# Nanobody variants against a DUF2845 domain-containing protein

The nanobody covered a helix, neighbouring strands and connecting loops on its target, a DUF2845 domain-containing protein from Xanthomonadaceae. All structures and binding effects were computed, not measured.

Target sequence: MKNMLLGLGLALAIGSALAGETFRFDRGVVSVGDSVGALVQKAGRQPDRIVTLENSRGAAVGERWEYHLRDKQVNFTTKGGRITEIEEIR

Starting nanobody (VHH): EVQLVESGGGLVQPGGSLTLSCAASGFTFSSSIYAWYRQAPGKKRELVAGIYGDSDTYYMDSVKGRFTISRDNAKNSVYLQMNSLRAEDTAVYYCATLAYTREGGLRVKRELWGQGTLVTVSS

Co-folded model of the target and the binder:
Amino acid sequence: MKNMLLGLGLALAIGSALAGETFRFDRGVVSVGDSVGALVQKAGRQPDRIVTLENSRGAAVGERWEYHLRDKQVNFTTKGGRITEIEEIR
Amino acid sequence: EVQLVESGGGLVQPGGSLTLSCAASGFTFSSSIYAWYRQAPGKKRELVAGIYGDSDTYYMDSVKGRFTISRDNAKNSVYLQMNSLRAEDTAVYYCATLAYTREGGLRVKRELWGQGTLVTVSS
């Protein structure tokens, strides 16, 4: 994913999406490595949308948990019930 | 078609207990996330408790130690055990999950809600 591919190198992230290690909700901070249970507790709600991530053969390899906030979207990539990546999209 | 049906609500005295049930139908009970929400009159709906997978649970602070969420995959059901009930627990309780839908060729899950069950805690 371009900005999605920039999860490997934050230096190329320009304007549209930013990868990070943490994200602050009103209820607390969520970090890469946290459980999805901790994510929902800190967000105060389930995600607006979960997208299945697939490899080139169509097999599920993870999920993108999307929170659609008033002025931005934050996405959490999850594998095995744990956050592996956090991406903010304006 | 996937549906969620809550049951087990009713009138109970302060200090009492109730068990709420949420039955899922229309597909295998394979959803990874279930939650209970509640809405008191004149207030916003709020997350009470949730479960991801079999054992990753979370609770709002005011119910920790009193409420327990659990799931039974064989019965396609999710439960909320409510103990030491208080007047402020009076609300309509809703079960929610994320159900499959199709969006632009993507496999997506979006929120699915039950119709709610009323819990009244009153002397």
């Amino acid at each position: 994913m371009k900005n999605m591919l920039l999860g490997l190198g934050l230096a190329l992230a320009i304007g549209s999406a930013l990868a990070g290690e943490t994200f602050r909700f009103d209820r607390g901070v969520v970090s890469v490595g946290d459980s999805v249970g901790a994510l929902v507790q800190k967000a105060g709600r389930q995600p607006d949308r979960i997208v299945t991530l697939e490899n080139s053969r169509g097999a599920a390899v993870g999920e993108r948990w999307e929170y659609h906030l008033r002025d931005k979207q934050v996405n959490f990539t999850t594998k095995g019930g744990r956050i592996t990546e956090i991406e903010e999209i304006r | 078609e996937v549906q969620l049906v809550e049951s087990g609500g009713g009138l109970v005295q302060p200090g009492g207990s109730l068990t709420l049930s949420c039955a899922a139908s229309g597909f295998t009970f394979s959803s990874s996330i279930y939650a209970w929400y509640r809405q008191a009159p004149g207030k916003k709906r709020e997350l009470v408790a949730g479960i991801y997978g079999d054992s990753d649970t979370y609770y709002m602070d005011s119910v920790k130690g009193r409420f327990t969420i659990s799931r039974d995959n064989a019965k396609n059901s999710v439960y909320l055990q409510m103990n030491s009930l208080r007047a402020e627990d009076t609300a309509v309780y809703y079960c929610a999950t994320l159900a499959y839908t199709r969006e632009g060729g993507l496999r997506v899950k979006r929120e699915l809600w039950g119709q709610g069950t009323l819990v009244t805690v009153s002397s």

Numbering is sequential along each chain, not by an antibody scheme. The binder's CDR2 loop met the target helix around Val36 to Gln41, while CDR3 ran along the target strand from Arg49 to Glu54.

## 1. E111L

Binder Glu111, in CDR3, only grazed target Gln46, Pro47 and Asp48. E111L was predicted to impair binding. Leucine packed against Gln46, but binder Arg107 lost a backbone hydrogen bond to target Thr52, which may have outweighed the new contact.

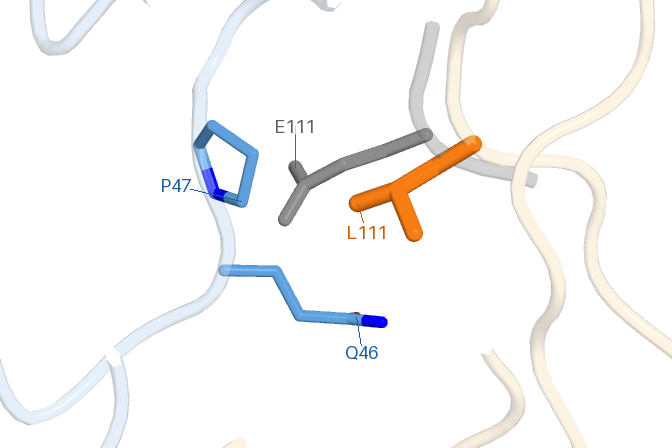
E111L beside target Gln46 and Pro47, with the old side chain gray, the new one orange and target residues blue. Dashes in these pictures mark polar contacts in a single prediction; the description keeps to bonds found in a majority of the models.

## 2. Y52N

Binder Tyr52, in CDR2, rested against target Val36, Trp65 and Gly81. Variant Y52N was classed as strongly affinity-lowering in the prediction. No reliable pose emerged; asparagine was probably too small and polar for this largely hydrophobic patch.

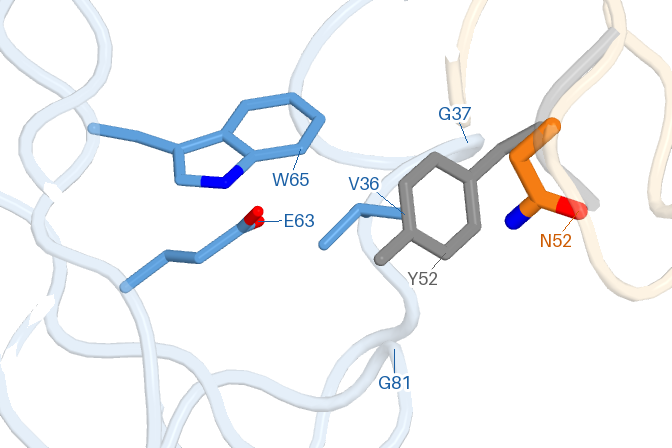
Y52N overlaid on the earlier pose, with target Val36, Trp65 and Gly81.

## 3. Y52S

Serine replaced the same tyrosine over target Val36, Trp65 and Gly81. With Y52S, the modelled binder appeared to bind far less tightly. Its placement was uncertain, suggesting that a hydroxyl could not stand in for the aromatic ring.

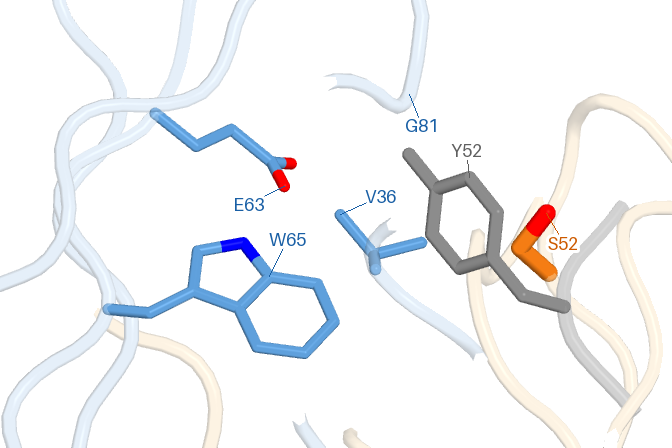
Y52S with target Val36, Glu63, Trp65 and Gly81.

## 4. D56S

Binder Asp56, in CDR2, hydrogen-bonded to target Ser35 and the Gly37 backbone. D56S amounted to a predicted loss for binding. Serine held no stable contact, and the contacts of binder Leu47 with target Gly44 and binder Tyr59 with target Gln41 disappeared. A carboxylate likely suited the exposed backbone amides at the start of the helix.

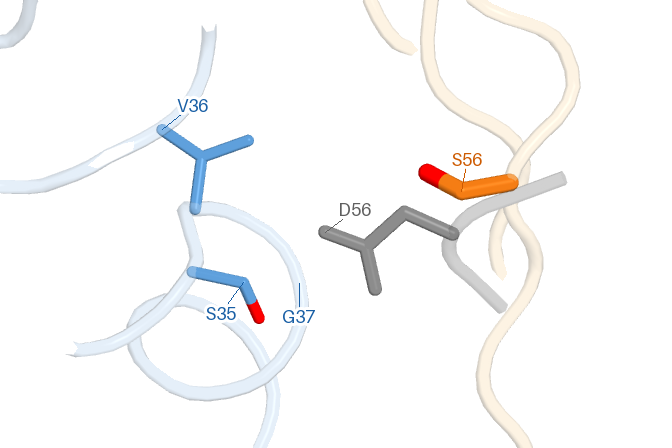
D56S with target Ser35, Val36 and Gly37.

## 5. E103W

Binder Glu103, in CDR3, formed a salt bridge with target Arg49. E103W led to a large predicted affinity loss. The complex could not be modelled reliably, so the lost charge and the added bulk both remained plausible causes.

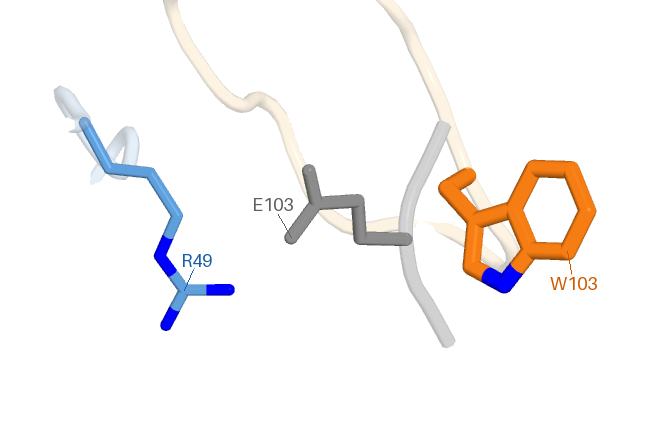
E103W overlaid on the earlier pose, with target Arg49.

## 6. Y58L

Binder Tyr58, in CDR2, lay against Gly37, Val40 and Gln41 of the target helix. Y58L impaired computed binding. No dependable pose was obtained; branched leucine may have covered this helix face less well than tyrosine.

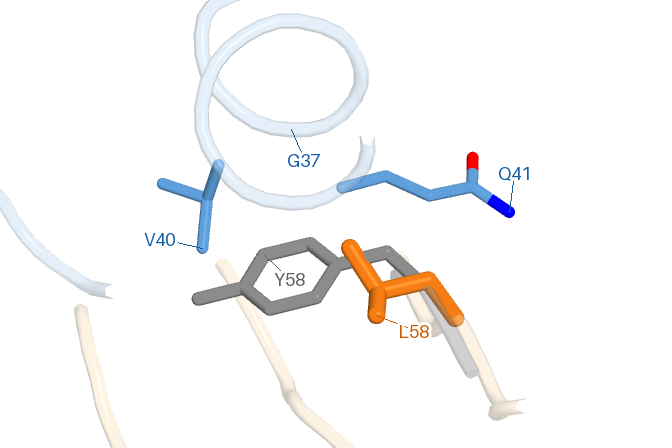
Y58L with target Gly37, Val40 and Gln41.

## 7. Y52R

Arginine replaced binder Tyr52, whose ring met target Val36, Trp65 and Gly81. The prediction marked Y52R as sharply affinity-lowering. Its contacts could not be assigned, but a charged group would be expected to fit poorly against valine.

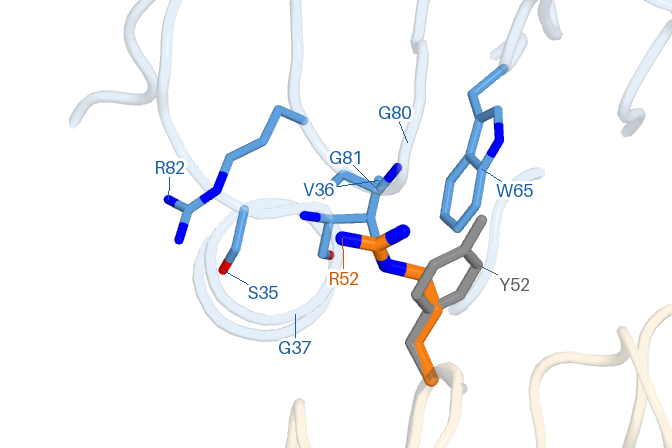
Y52R overlaid on the earlier pose, with target residues including Val36, Trp65 and Arg82.

## 8. V108F

Binder Val108, in CDR3, leaned on target Arg49. With V108F, the binder was predicted to bind less tightly. Phenylalanine reached both Arg49 and Val51 of the target, but binder Glu103 lost its salt bridge and binder Arg107 its backbone hydrogen bonds to target Thr52. The larger ring probably pushed CDR3 away from the strand.

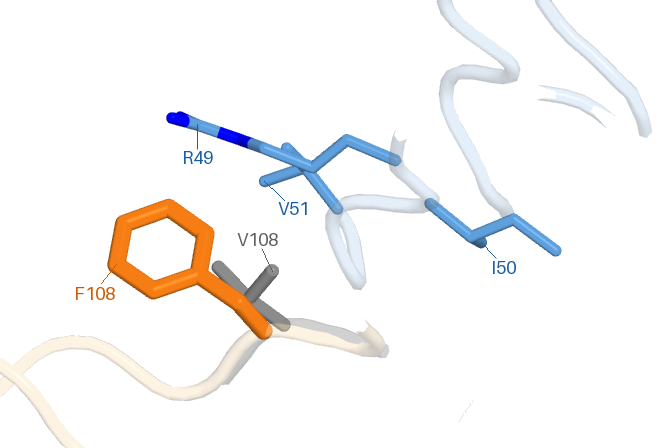
V108F with target Arg49, Ile50 and Val51.

## 9. Y52K

Lysine took the place of binder Tyr52 against target Val36, Trp65 and Gly81. Y52K represented a large computed loss for binding. The pose was unresolved; a flexible, charged chain presumably could not reproduce the ring's broad packing surface.

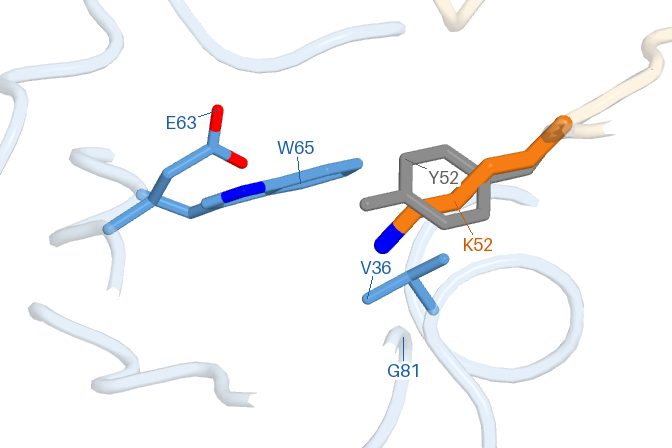
Y52K overlaid on the earlier pose, with target Val36, Glu63, Trp65 and Gly81.

## 10. E111W

Tryptophan replaced binder Glu111, which brushed target Gln46, Pro47 and Asp48. E111W gave a predicted affinity gain and became the running best.

Trp111 packed against target Gln46, and nearby contacts shifted. Binder Tyr52 gained target Gly37 and Val40, binder Leu47 moved from Val40 to Gln46, and binder Ile33 and Tyr37 lost their contacts with Gln46. Leucine had also removed the charge and reached Gln46, so the benefit more likely came from the broad indole and the accompanying rearrangement.

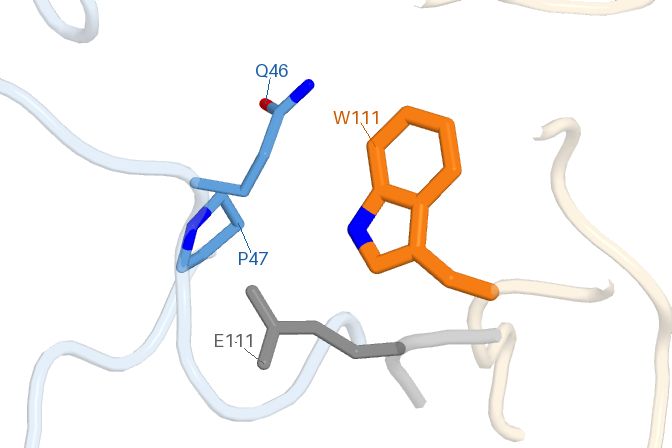
E111W with target Gln46 and Pro47.

## 11. Y58F

In the E111W background, binder Tyr58 contacted target Val40 and Gln41. Y58F was predicted to impair binding severely. No trustworthy pose remained, although only a hydroxyl had been removed. That group had shown no hydrogen bond to the target, so the contacts did not explain the size of the loss.

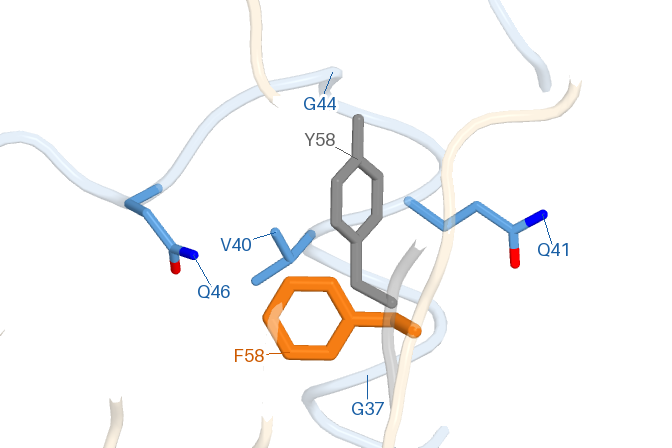
Y58F with target residues including Gly37, Val40 and Gln41.

## 12. L98P

Binder Leu98, at the base of CDR3, touched target Ile50. Variant L98P was computed to be affinity-enhancing, making E111W+L98P the running best. Proline made no persistent target contact. Its restricted backbone may have steadied the loop, though the contacts alone did not account for the gain.

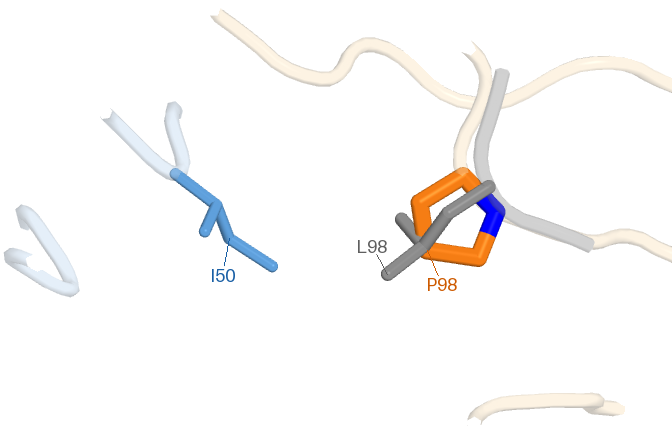
L98P with target Ile50.

## 13. Y58F

In E111W+L98P, binder Tyr58 still lay on target Val40 and Gln41. With Y58F, the modelled binder again appeared to bind much less tightly. Phenylalanine packed against target Gly37 and Val40 but no longer Gln41. The hydroxyl may have helped position the ring, since aromatic character alone was insufficient in both backgrounds.

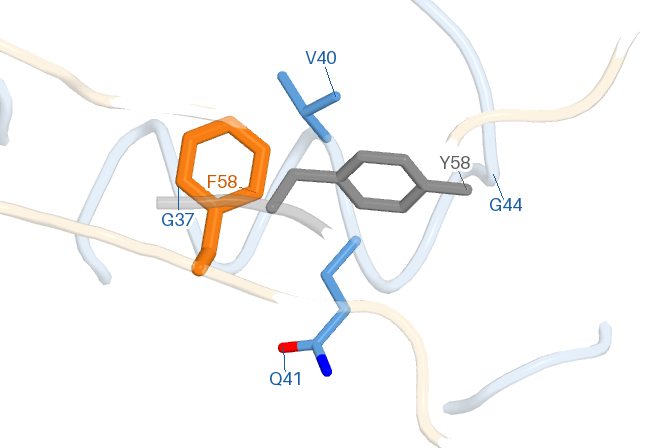
Y58F with target Gly37, Val40, Gln41 and Gly44.

## 14. Y52S

Binder Tyr52 now contacted target Val36, Gly37, Val40, Gln46 and Trp65, and hydrogen-bonded to Gln46. Y52S was a major predicted loss for binding. The variant could not be placed with confidence, consistent with serine leaving this patch uncovered.

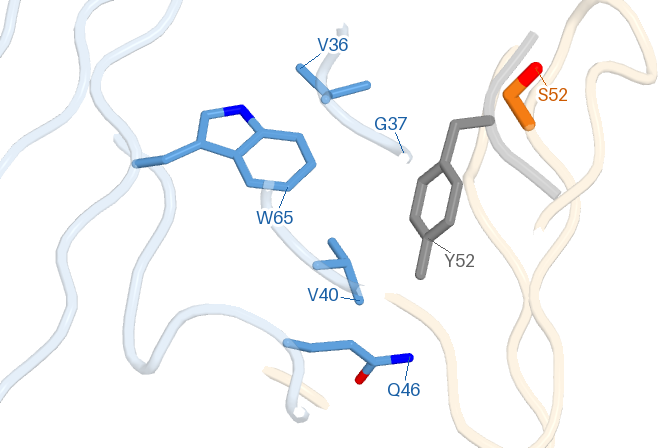
Y52S with target Val36, Gly37, Val40, Gln46 and Trp65.

## 15. Y52Q

Glutamine replaced binder Tyr52 on the same patch, where the tyrosine hydrogen-bonded to target Gln46. Y52Q produced a large predicted affinity loss. No reliable pose resulted. Glutamine can form hydrogen bonds, but like every replacement tried here it lacked the ring, probably the decisive feature.

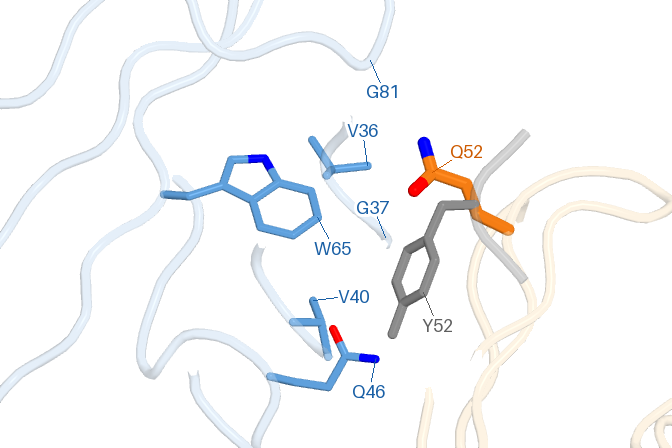
Y52Q with target residues including Val36, Val40, Gln46 and Trp65.

## 16. Y100S

Binder Tyr100, in CDR3, made only glancing contact with target Thr52. Y100S improved computed binding, and E111W+L98P+Y100S became the running best.

Serine had no lasting target contact, but binder Arg102 gained a salt bridge with target Glu54. Binder Glu103 lost its bridge to target Arg49, while binder Arg110 lost both a hydrogen bond to the target Asp48 backbone and its like-charge approach to Arg49. Removing the ring may have let CDR3 arrange its charges more favorably.

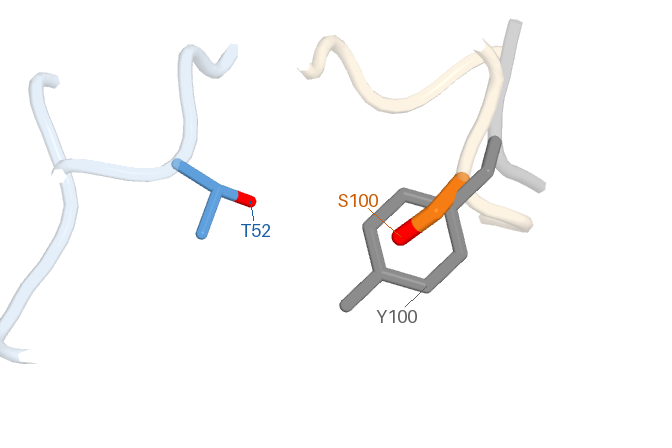
Y100S with target Thr52.

## 17. S55D

Binder Ser55, in CDR2, had no consistent contact with the target. Variant S55D was predicted to be affinity-lowering and was not kept. Aspartate made no stable contact either, leaving the loss unexplained by the interface; repulsion from neighbouring binder Asp54 and Asp56 was one possibility.

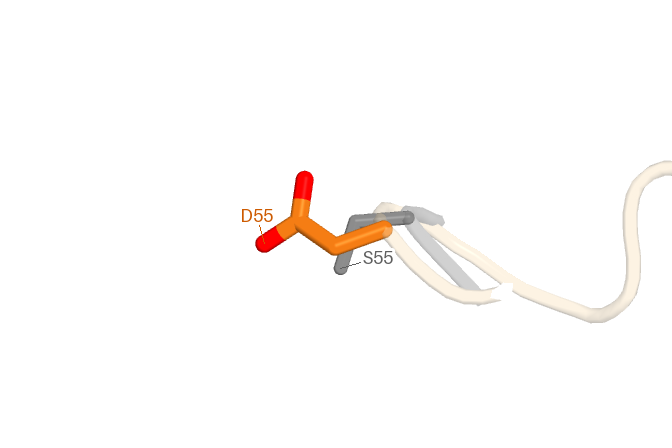
S55D, with no target residue near enough to be drawn.

## Overall best design

E111W+L98P+Y100S ranked best, with predicted binding far better than that of the start and a confidently modelled interface.

Final sequence: EVQLVESGGGLVQPGGSLTLSCAASGFTFSSSIYAWYRQAPGKKRELVAGIYGDSDTYYMDSVKGRFTISRDNAKNSVYLQMNSLRAEDTAVYYCATPASTREGGLRVKRWLWGQGTLVTVSS

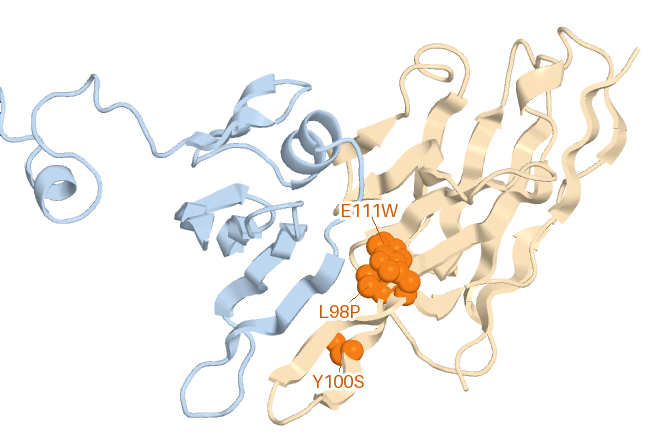
The final complex, with the target pale blue, the binder pale orange and side chains differing from the start as orange spheres.

## What the predictions favored

On the target helix, the predictions favored tyrosine at binder position 52, covering the patch around target Val36, Val40 and Trp65. Small, polar and positively charged replacements all fared far worse. They also favored aspartate at binder position 56 for hydrogen bonds at the helix start, and tyrosine rather than leucine or phenylalanine at 58, against target Val40 and Gln41. Beside target Gln46, tryptophan at binder position 111 was preferred to glutamate or leucine.

Along the target strand, binder Arg107 and Lys109 paired their backbones with target Thr52 and Ile50 and formed salt bridges with Glu54 and Glu63, respectively, although neither was tested by an edit. Proline at binder position 98 and serine at 100 were favored without steady target contact, probably through loop shape. The predictions argued against bulky aromatics at binder positions 103 and 108 and an added negative charge at 55.